# A minibinder against a bacterial avidin family protein

The starting design was a 63-residue helical minibinder, modelled against the strands and loops of a bacterial avidin family protein.

Target: MNIEGSWINQNGSTVDFEVDRQGRLAGHYCSRKGRAASGLKYPICGIQNGELVSFHVDWRDAGANLHAITSFTGRCAVDADGHDVIHTVWVLARQFEDEAREKPTQVWNTFLTNSDVFRRNS

Starting binder: NNYLFNLQFILILSPMDKEESKEYVKWVLEDSPGMFSDEQLKQFKKIVKEHAKKKGWTLKDLQ

The predicted pose of the binder on its target:
Amino acid sequence: MNIEGSWINQNGSTVDFEVDRQGRLAGHYCSRKGRAASGLKYPICGIQNGELVSFHVDWRDAGANLHAITSFTGRCAVDADGHDVIHTVWVLARQFEDEAREKPTQVWNTFLTNSDVFRRNS
Amino acid sequence: NNYLFNLQFILILSPMDKEESKEYVKWVLEDSPGMFSDEQLKQFKKIVKEHAKKKGWTLKDLQ
């Protein structure tokens, strides 16, 4: 599947993929928050290997650094209606040093995870 | 209901003391990137209420 272009998930967040000949991914991720969109775009990098995709959102741009990364790993598929989808699981990680260095006290407190489904944004 | 969503927070919060819980709740709600929907954050708040109740804390303790 050619994943070049704009994709939107179940929460209204978007990712734009640029794909090179070696299957390397570049582009941007835009997080949406309720009714108001921030408009900030965060760079992504990753890989596509056939139907498999992985990319990282660097939550750092020219105006803000959230001291976090979200990594997506997923699988391209075609739904029952013939529409392209990407099923993903993601892990977000945060820095300890953005907090008081005594907190969090456990490594597990630095991760969040869930699943997202992306569909073409047309 | 998202089983993975609920289970991660039940497991993560369980061993935390009051101060760790307060920091973690603040991070999920306010300081983290917007990975979760408003509906998911409502569910997270319910999990936090149950966590406080089990520990014998008030919600104010975690704000």

The binder's first helix lay along target L112 to N114, and its second set W27 against target L92, R94 and L112. The following loop placed M35 among target W59, T70, F72 and W90. All structures and outcomes here are computed predictions, with no measured affinities behind them.

## The loop backbone and the first helix

Round 1 made E23→L + S32→G, and the design ranked higher. On the second helix, position 23 gave up its salt bridge to target R94, which took a backbone hydrogen bond from binder W27. In the loop, where serine had made no steady contact, glycine bonded backbone to backbone with target R35 and A36. Neither swap could be credited separately, and both were kept.

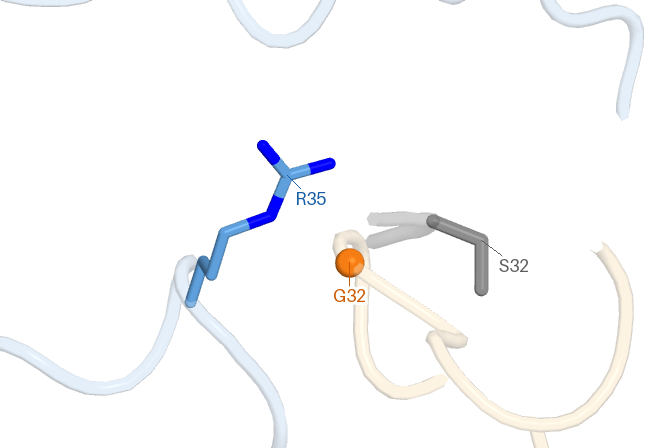
S32→G near target R35, with the old side chain gray, the new orange and the target's residues blue. Only one of the repeated predictions is pictured each time, with dashes for its possible hydrogen bonds; some don't hold up in repeat predictions, and the text doesn't count them.

In round 2, F5→L gave a better predicted binder and was carried into the current lead. This first-helix position moved from target N114 to L112 as the pose shifted, and binder Q8 also reached that leucine. The smaller aliphatic side chain may have nested more comfortably there.

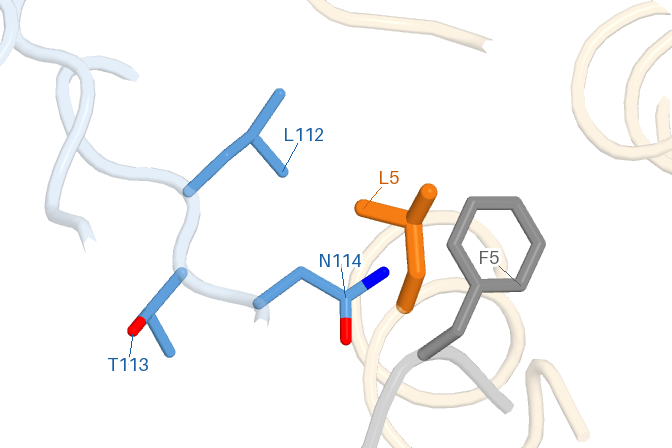
F5→L beside target L112, T113 and N114.

Round 3 tried L4→R next door, with a strongly negative predicted effect. Leucine had rested against target T113, whereas arginine found no lasting partner. A flexible, charged side chain probably suited this small nonpolar contact poorly.

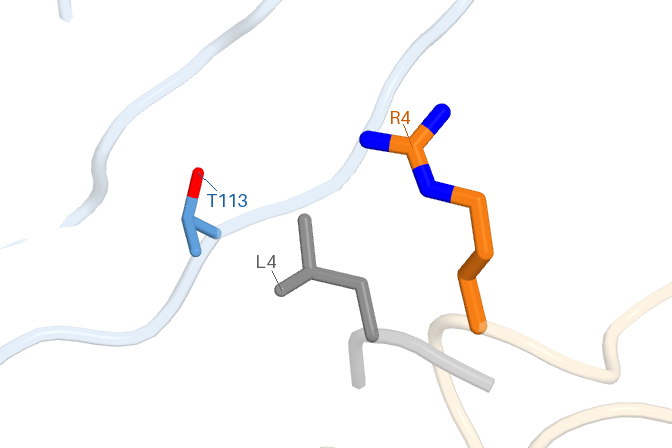
L4→R beside target T113.

## The pocket and its rim

With P33→G in round 4, the design ranked far lower. The loop proline had leaned on target W59 and L66, its backbone bonded to target S31. Glycine bonded to target K33 instead, and the shifted pose cost binder Q8 and F9 their strand contacts. The ring likely supplied both nonpolar surface and stiffness.

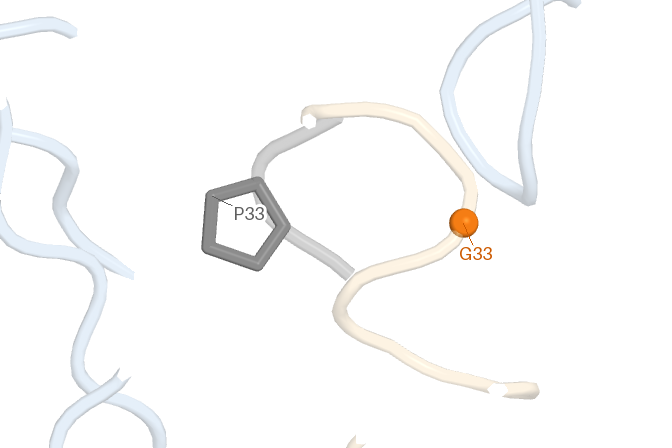
P33→G, with the old binder laid onto the new pose.

Round 5 introduced M35→E, and the modelled interface deteriorated sharply. Methionine had occupied a pocket of target T70, F72, W90 and L92. Glutamate made hydrogen bonds to target N9, S13, Y29 and S31 but came near the like charge of target D116, and the binder shifted. The new bonds apparently could not repay the repulsion and lost packing.

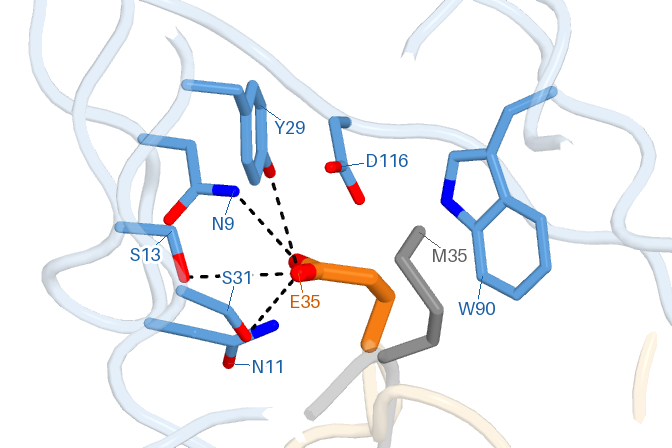
M35→E among target N9, S13, Y29, S31, W90 and D116.

D38→W, in round 6, produced a much poorer predicted binder. This third-helix aspartate had formed a salt bridge with target K33, and with tryptophan the binder could not be placed reliably. Lost charge or added bulk could have been responsible.

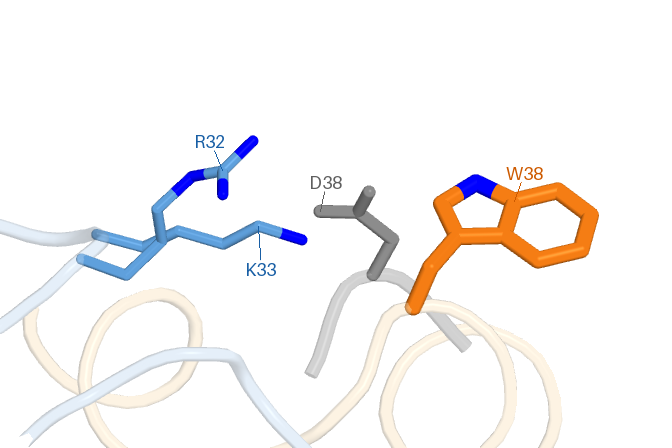
D38→W near target R32 and K33.

## The helical faces and the adjoining loop

Round 7 combined E20→K + E30→Q on the second helix and ranked far below the current lead. Binder E20 had only grazed target P104, T105 and N109, while binder E30 had paired with the positive charge of target R35. No dependable pose emerged, and the swaps' effects could not be separated.

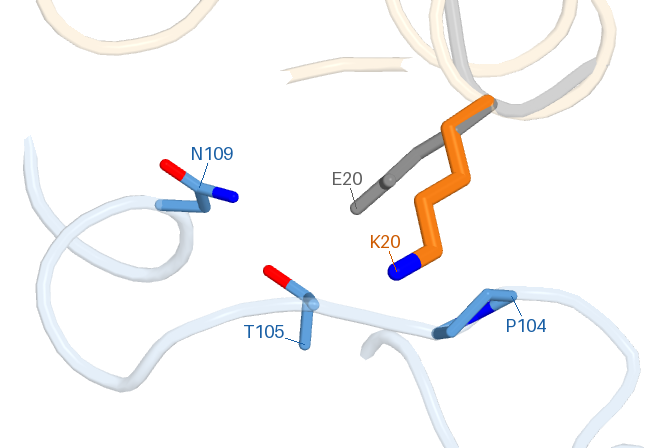
E20→K laid onto the earlier pose, near target P104, T105 and N109.

For I12→Q + G32→E in round 8, the predicted effect was strongly negative. The first-helix glutamine kept contact with target N109 and added a hydrogen bond to the backbone of target F111. The loop glutamate kept glycine's backbone bonds and formed salt bridges with target R35 and R94. However, binder Q8 and F9 left target L112, and binder W27 left target L92, losses that may have outweighed the polar gains.

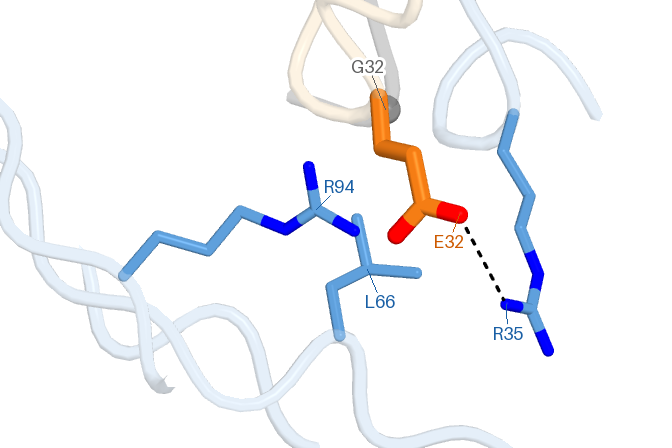
G32→E with target R35, L66 and R94.

Round 9 made Q8→T, which ranked much lower. Glutamine had lain across target L112 and hydrogen-bonded to the backbone of target T113. The variant had no trustworthy pose, perhaps because threonine was too short to make that bond from the first helix.

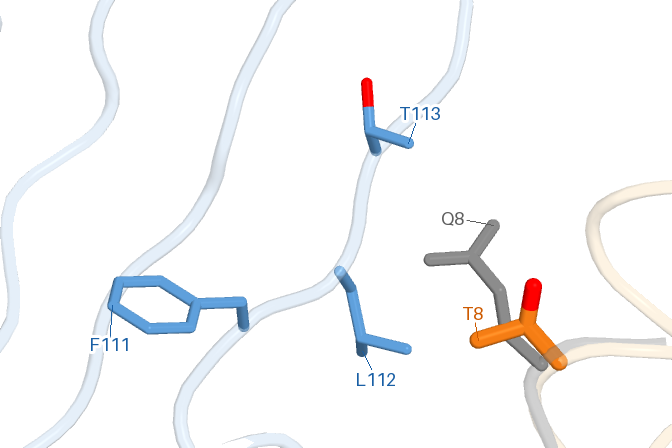
Q8→T laid onto the earlier pose, beside target F111, L112 and T113.

After F9→Y in round 10, the modelled interface deteriorated greatly. Phenylalanine had pressed against target L112, but tyrosine held no steady contact, and binder Y24 and V28 met that leucine in a shifted pose. The added hydroxyl was plausibly unwelcome in this nonpolar patch.

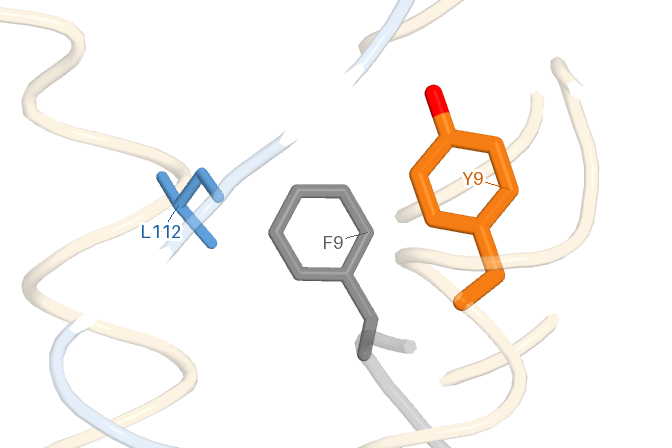
F9→Y beside target L112.

Round 11 returned to the loop with M35→L, a far poorer predicted binder. Leucine retained target W90 and gained a backbone bond to target N114, but lost target T70, F72 and L92. Binder Q8 and F9 also slipped off the strand. Hydrophobicity alone seemed insufficient, suggesting that methionine's long, unbranched shape mattered.

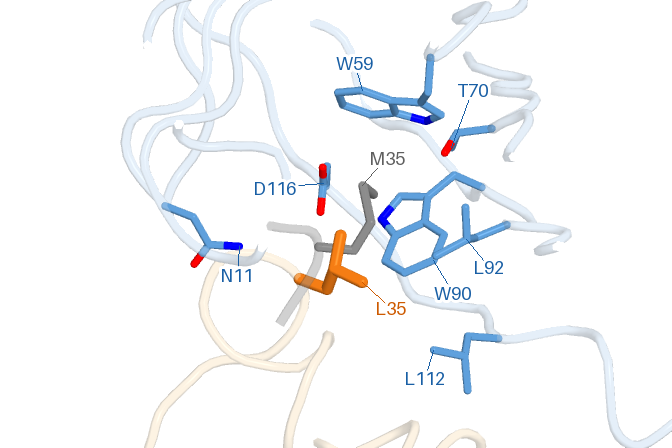
M35→L among target W59, T70, W90, L92 and L112.

In round 12, E20→L had a large negative predicted effect. The glutamate had merely brushed target P104, T105 and N109, yet the leucine variant could not be positioned with confidence. Those faint contacts did not explain the result.

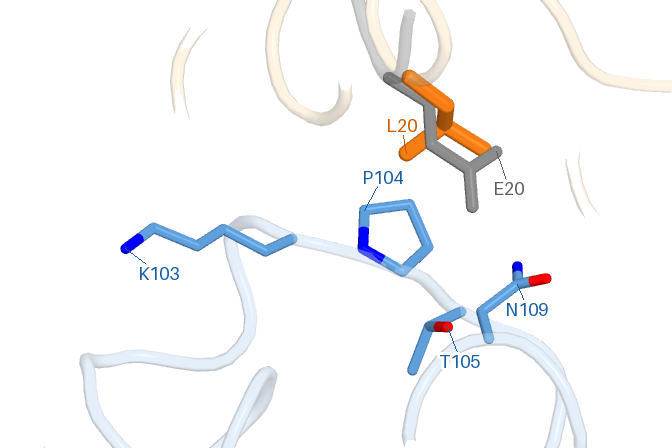
E20→L laid onto the earlier pose, near target K103, P104, T105 and N109.

## Along the first helix

Round 13 made P15→H, and the modelled interface improved greatly. At the end of the first helix, proline had lacked a steady partner. Histidine settled against target W108, as did binder M16, while binder D31 gained a salt bridge to target R35 and binder I12 lost target N109. Covering the broad tryptophan ring probably helped, and this design became the current lead.

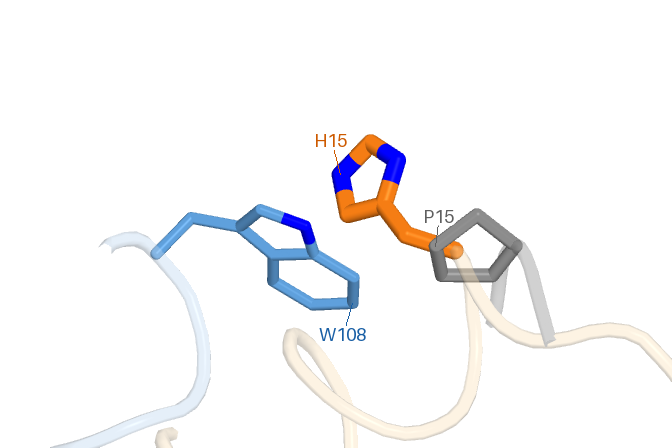
P15→H beside target W108.

Q8→L followed in round 14 and ranked far lower. Glutamine had contacted target L112 and T113, bonding to the latter's backbone, whereas leucine scarcely reached that threonine. The pose moved and binder H15 left target W108. Together with the threonine variant, this suggested a need for both reach and a hydrogen-bonding tip.

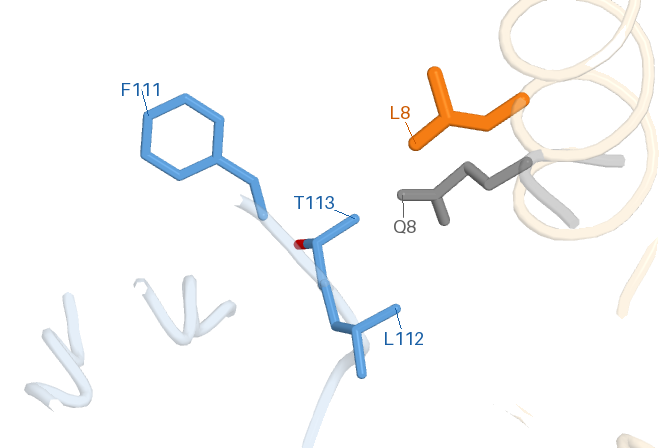
Q8→L beside target F111, L112 and T113.

## The loop and the contacts around it

Round 15 tried F36→L and gave a much poorer predicted binder. The loop residue still touched target L112 but lost its backbone bond to target R32, and binder H15 and M16 came off target W108 as the pose shifted. The larger ring may have braced the whole arrangement.

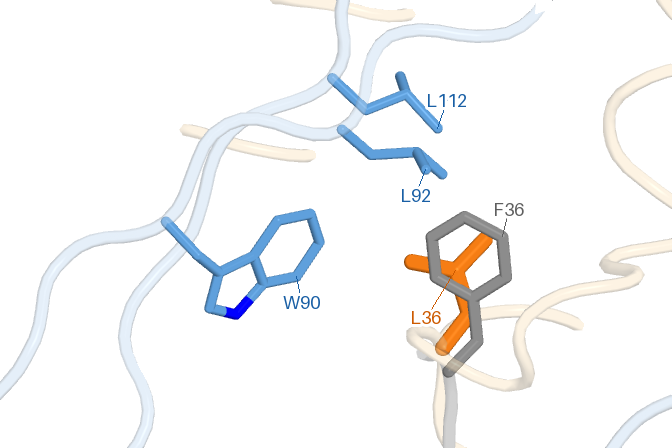
F36→L with target W90, L92 and L112.

For P33→A + M35→Q in round 16, the predicted effect was negative. Alanine lost proline's contacts with target S31, W59 and L66. Glutamine stayed against target T70, W90 and L92 and hydrogen-bonded to the threonine, but lost target F72. Its unbranched shape may have partly mimicked methionine, though neither swap was tested alone.

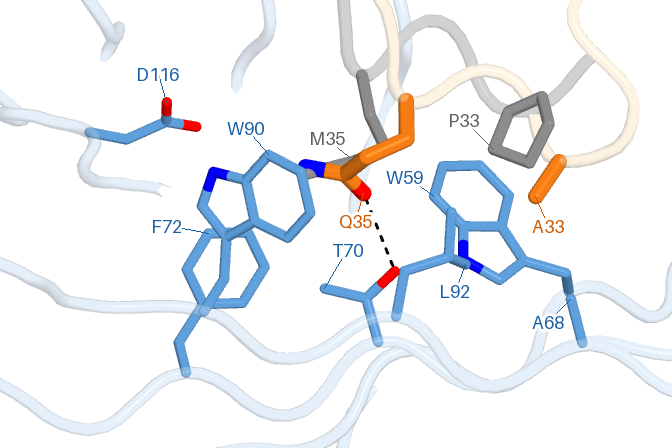
P33→A + M35→Q among target W59, T70, F72, W90 and L92.

Round 17 paired K26→M + P33→A, and the design ranked much lower. The second-helix lysine had formed a salt bridge with target E99, which neutral methionine could not replace, and the proline ring beside target W59 and L66 was again removed. With no reliable pose, each swap's share remained uncertain.

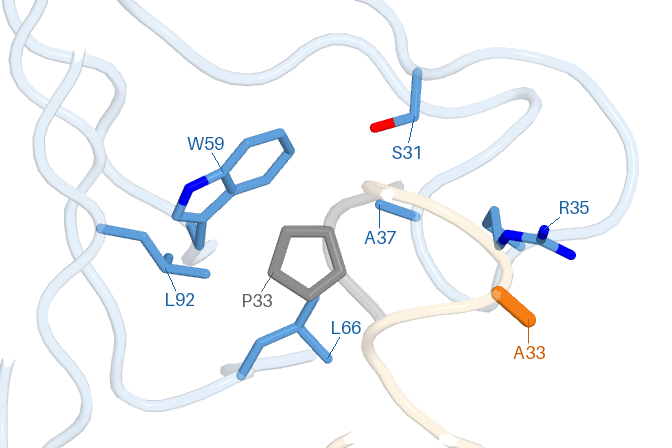
P33→A laid onto the earlier pose, near target S31, W59 and L66.

With H15→P + G32→D in round 18, the modelled interface deteriorated severely. Restoring proline removed the contact with target W108. Aspartate bonded backbone to backbone with target R35 instead of A37, and in the shifted pose binder W27 lost target L92. Undoing round 13 likely contributed, but aspartate's own effect was not isolated.

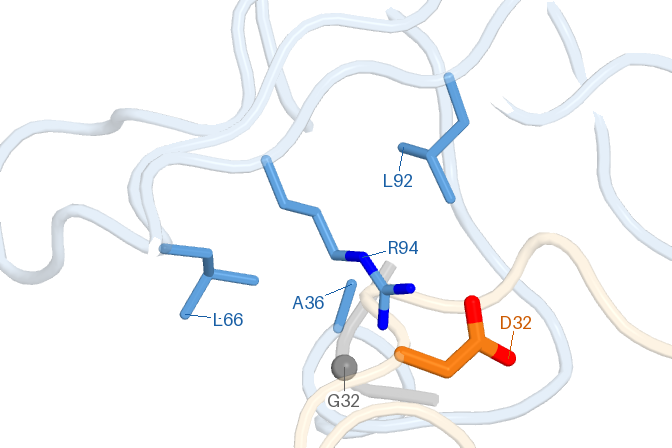
G32→D with target A36, L66, L92 and R94.

## The whole interface

The best design came from round 13 and carried F5→L + P15→H + E23→L + S32→G. It ranked far higher than the start, with a confidently predicted interface.

Final binder: NNYLLNLQFILILSHMDKEESKLYVKWVLEDGPGMFSDEQLKQFKKIVKEHAKKKGWTLKDLQ

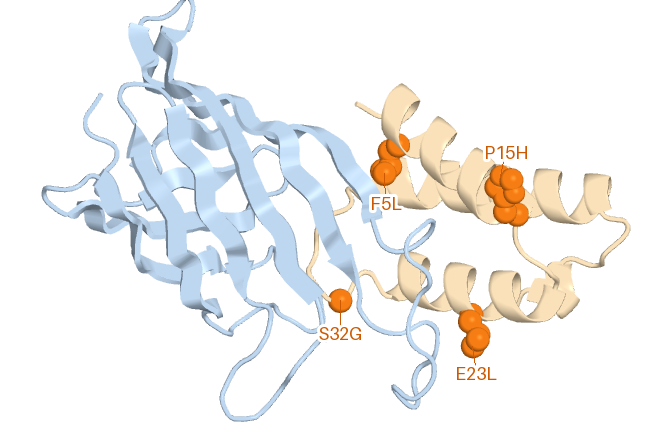
The final complex, with the target pale blue, the binder pale orange and side chains that differ from the start as orange spheres.

The predictions favored a binder anchored in the pocket of target T70, F72, W90 and L92 by a long, unbranched, nonpolar side chain, here M35. Around it in the loop, they favored proline at 33 against target W59 and L66, and phenylalanine at 36 against target L112. Glycine at 32 belonged to the best design, though that position only ever changed alongside another.

On the first helix, they favored leucines at 4 and 5, glutamine at 8 reaching the backbone of target T113, phenylalanine at 9 on target L112, and histidine at 15 on target W108. Binder W27 spanned target L92, R94 and L112 but was never varied. The predictions also supported keeping binder E20, D38 near the target's basic rim and, less certainly, K26 opposite target E99.

The changes to avoid, by these predictions, were charge or branching in the pocket, added polarity at binder positions 4 and 9, and new polar bonds gained at the expense of nonpolar packing.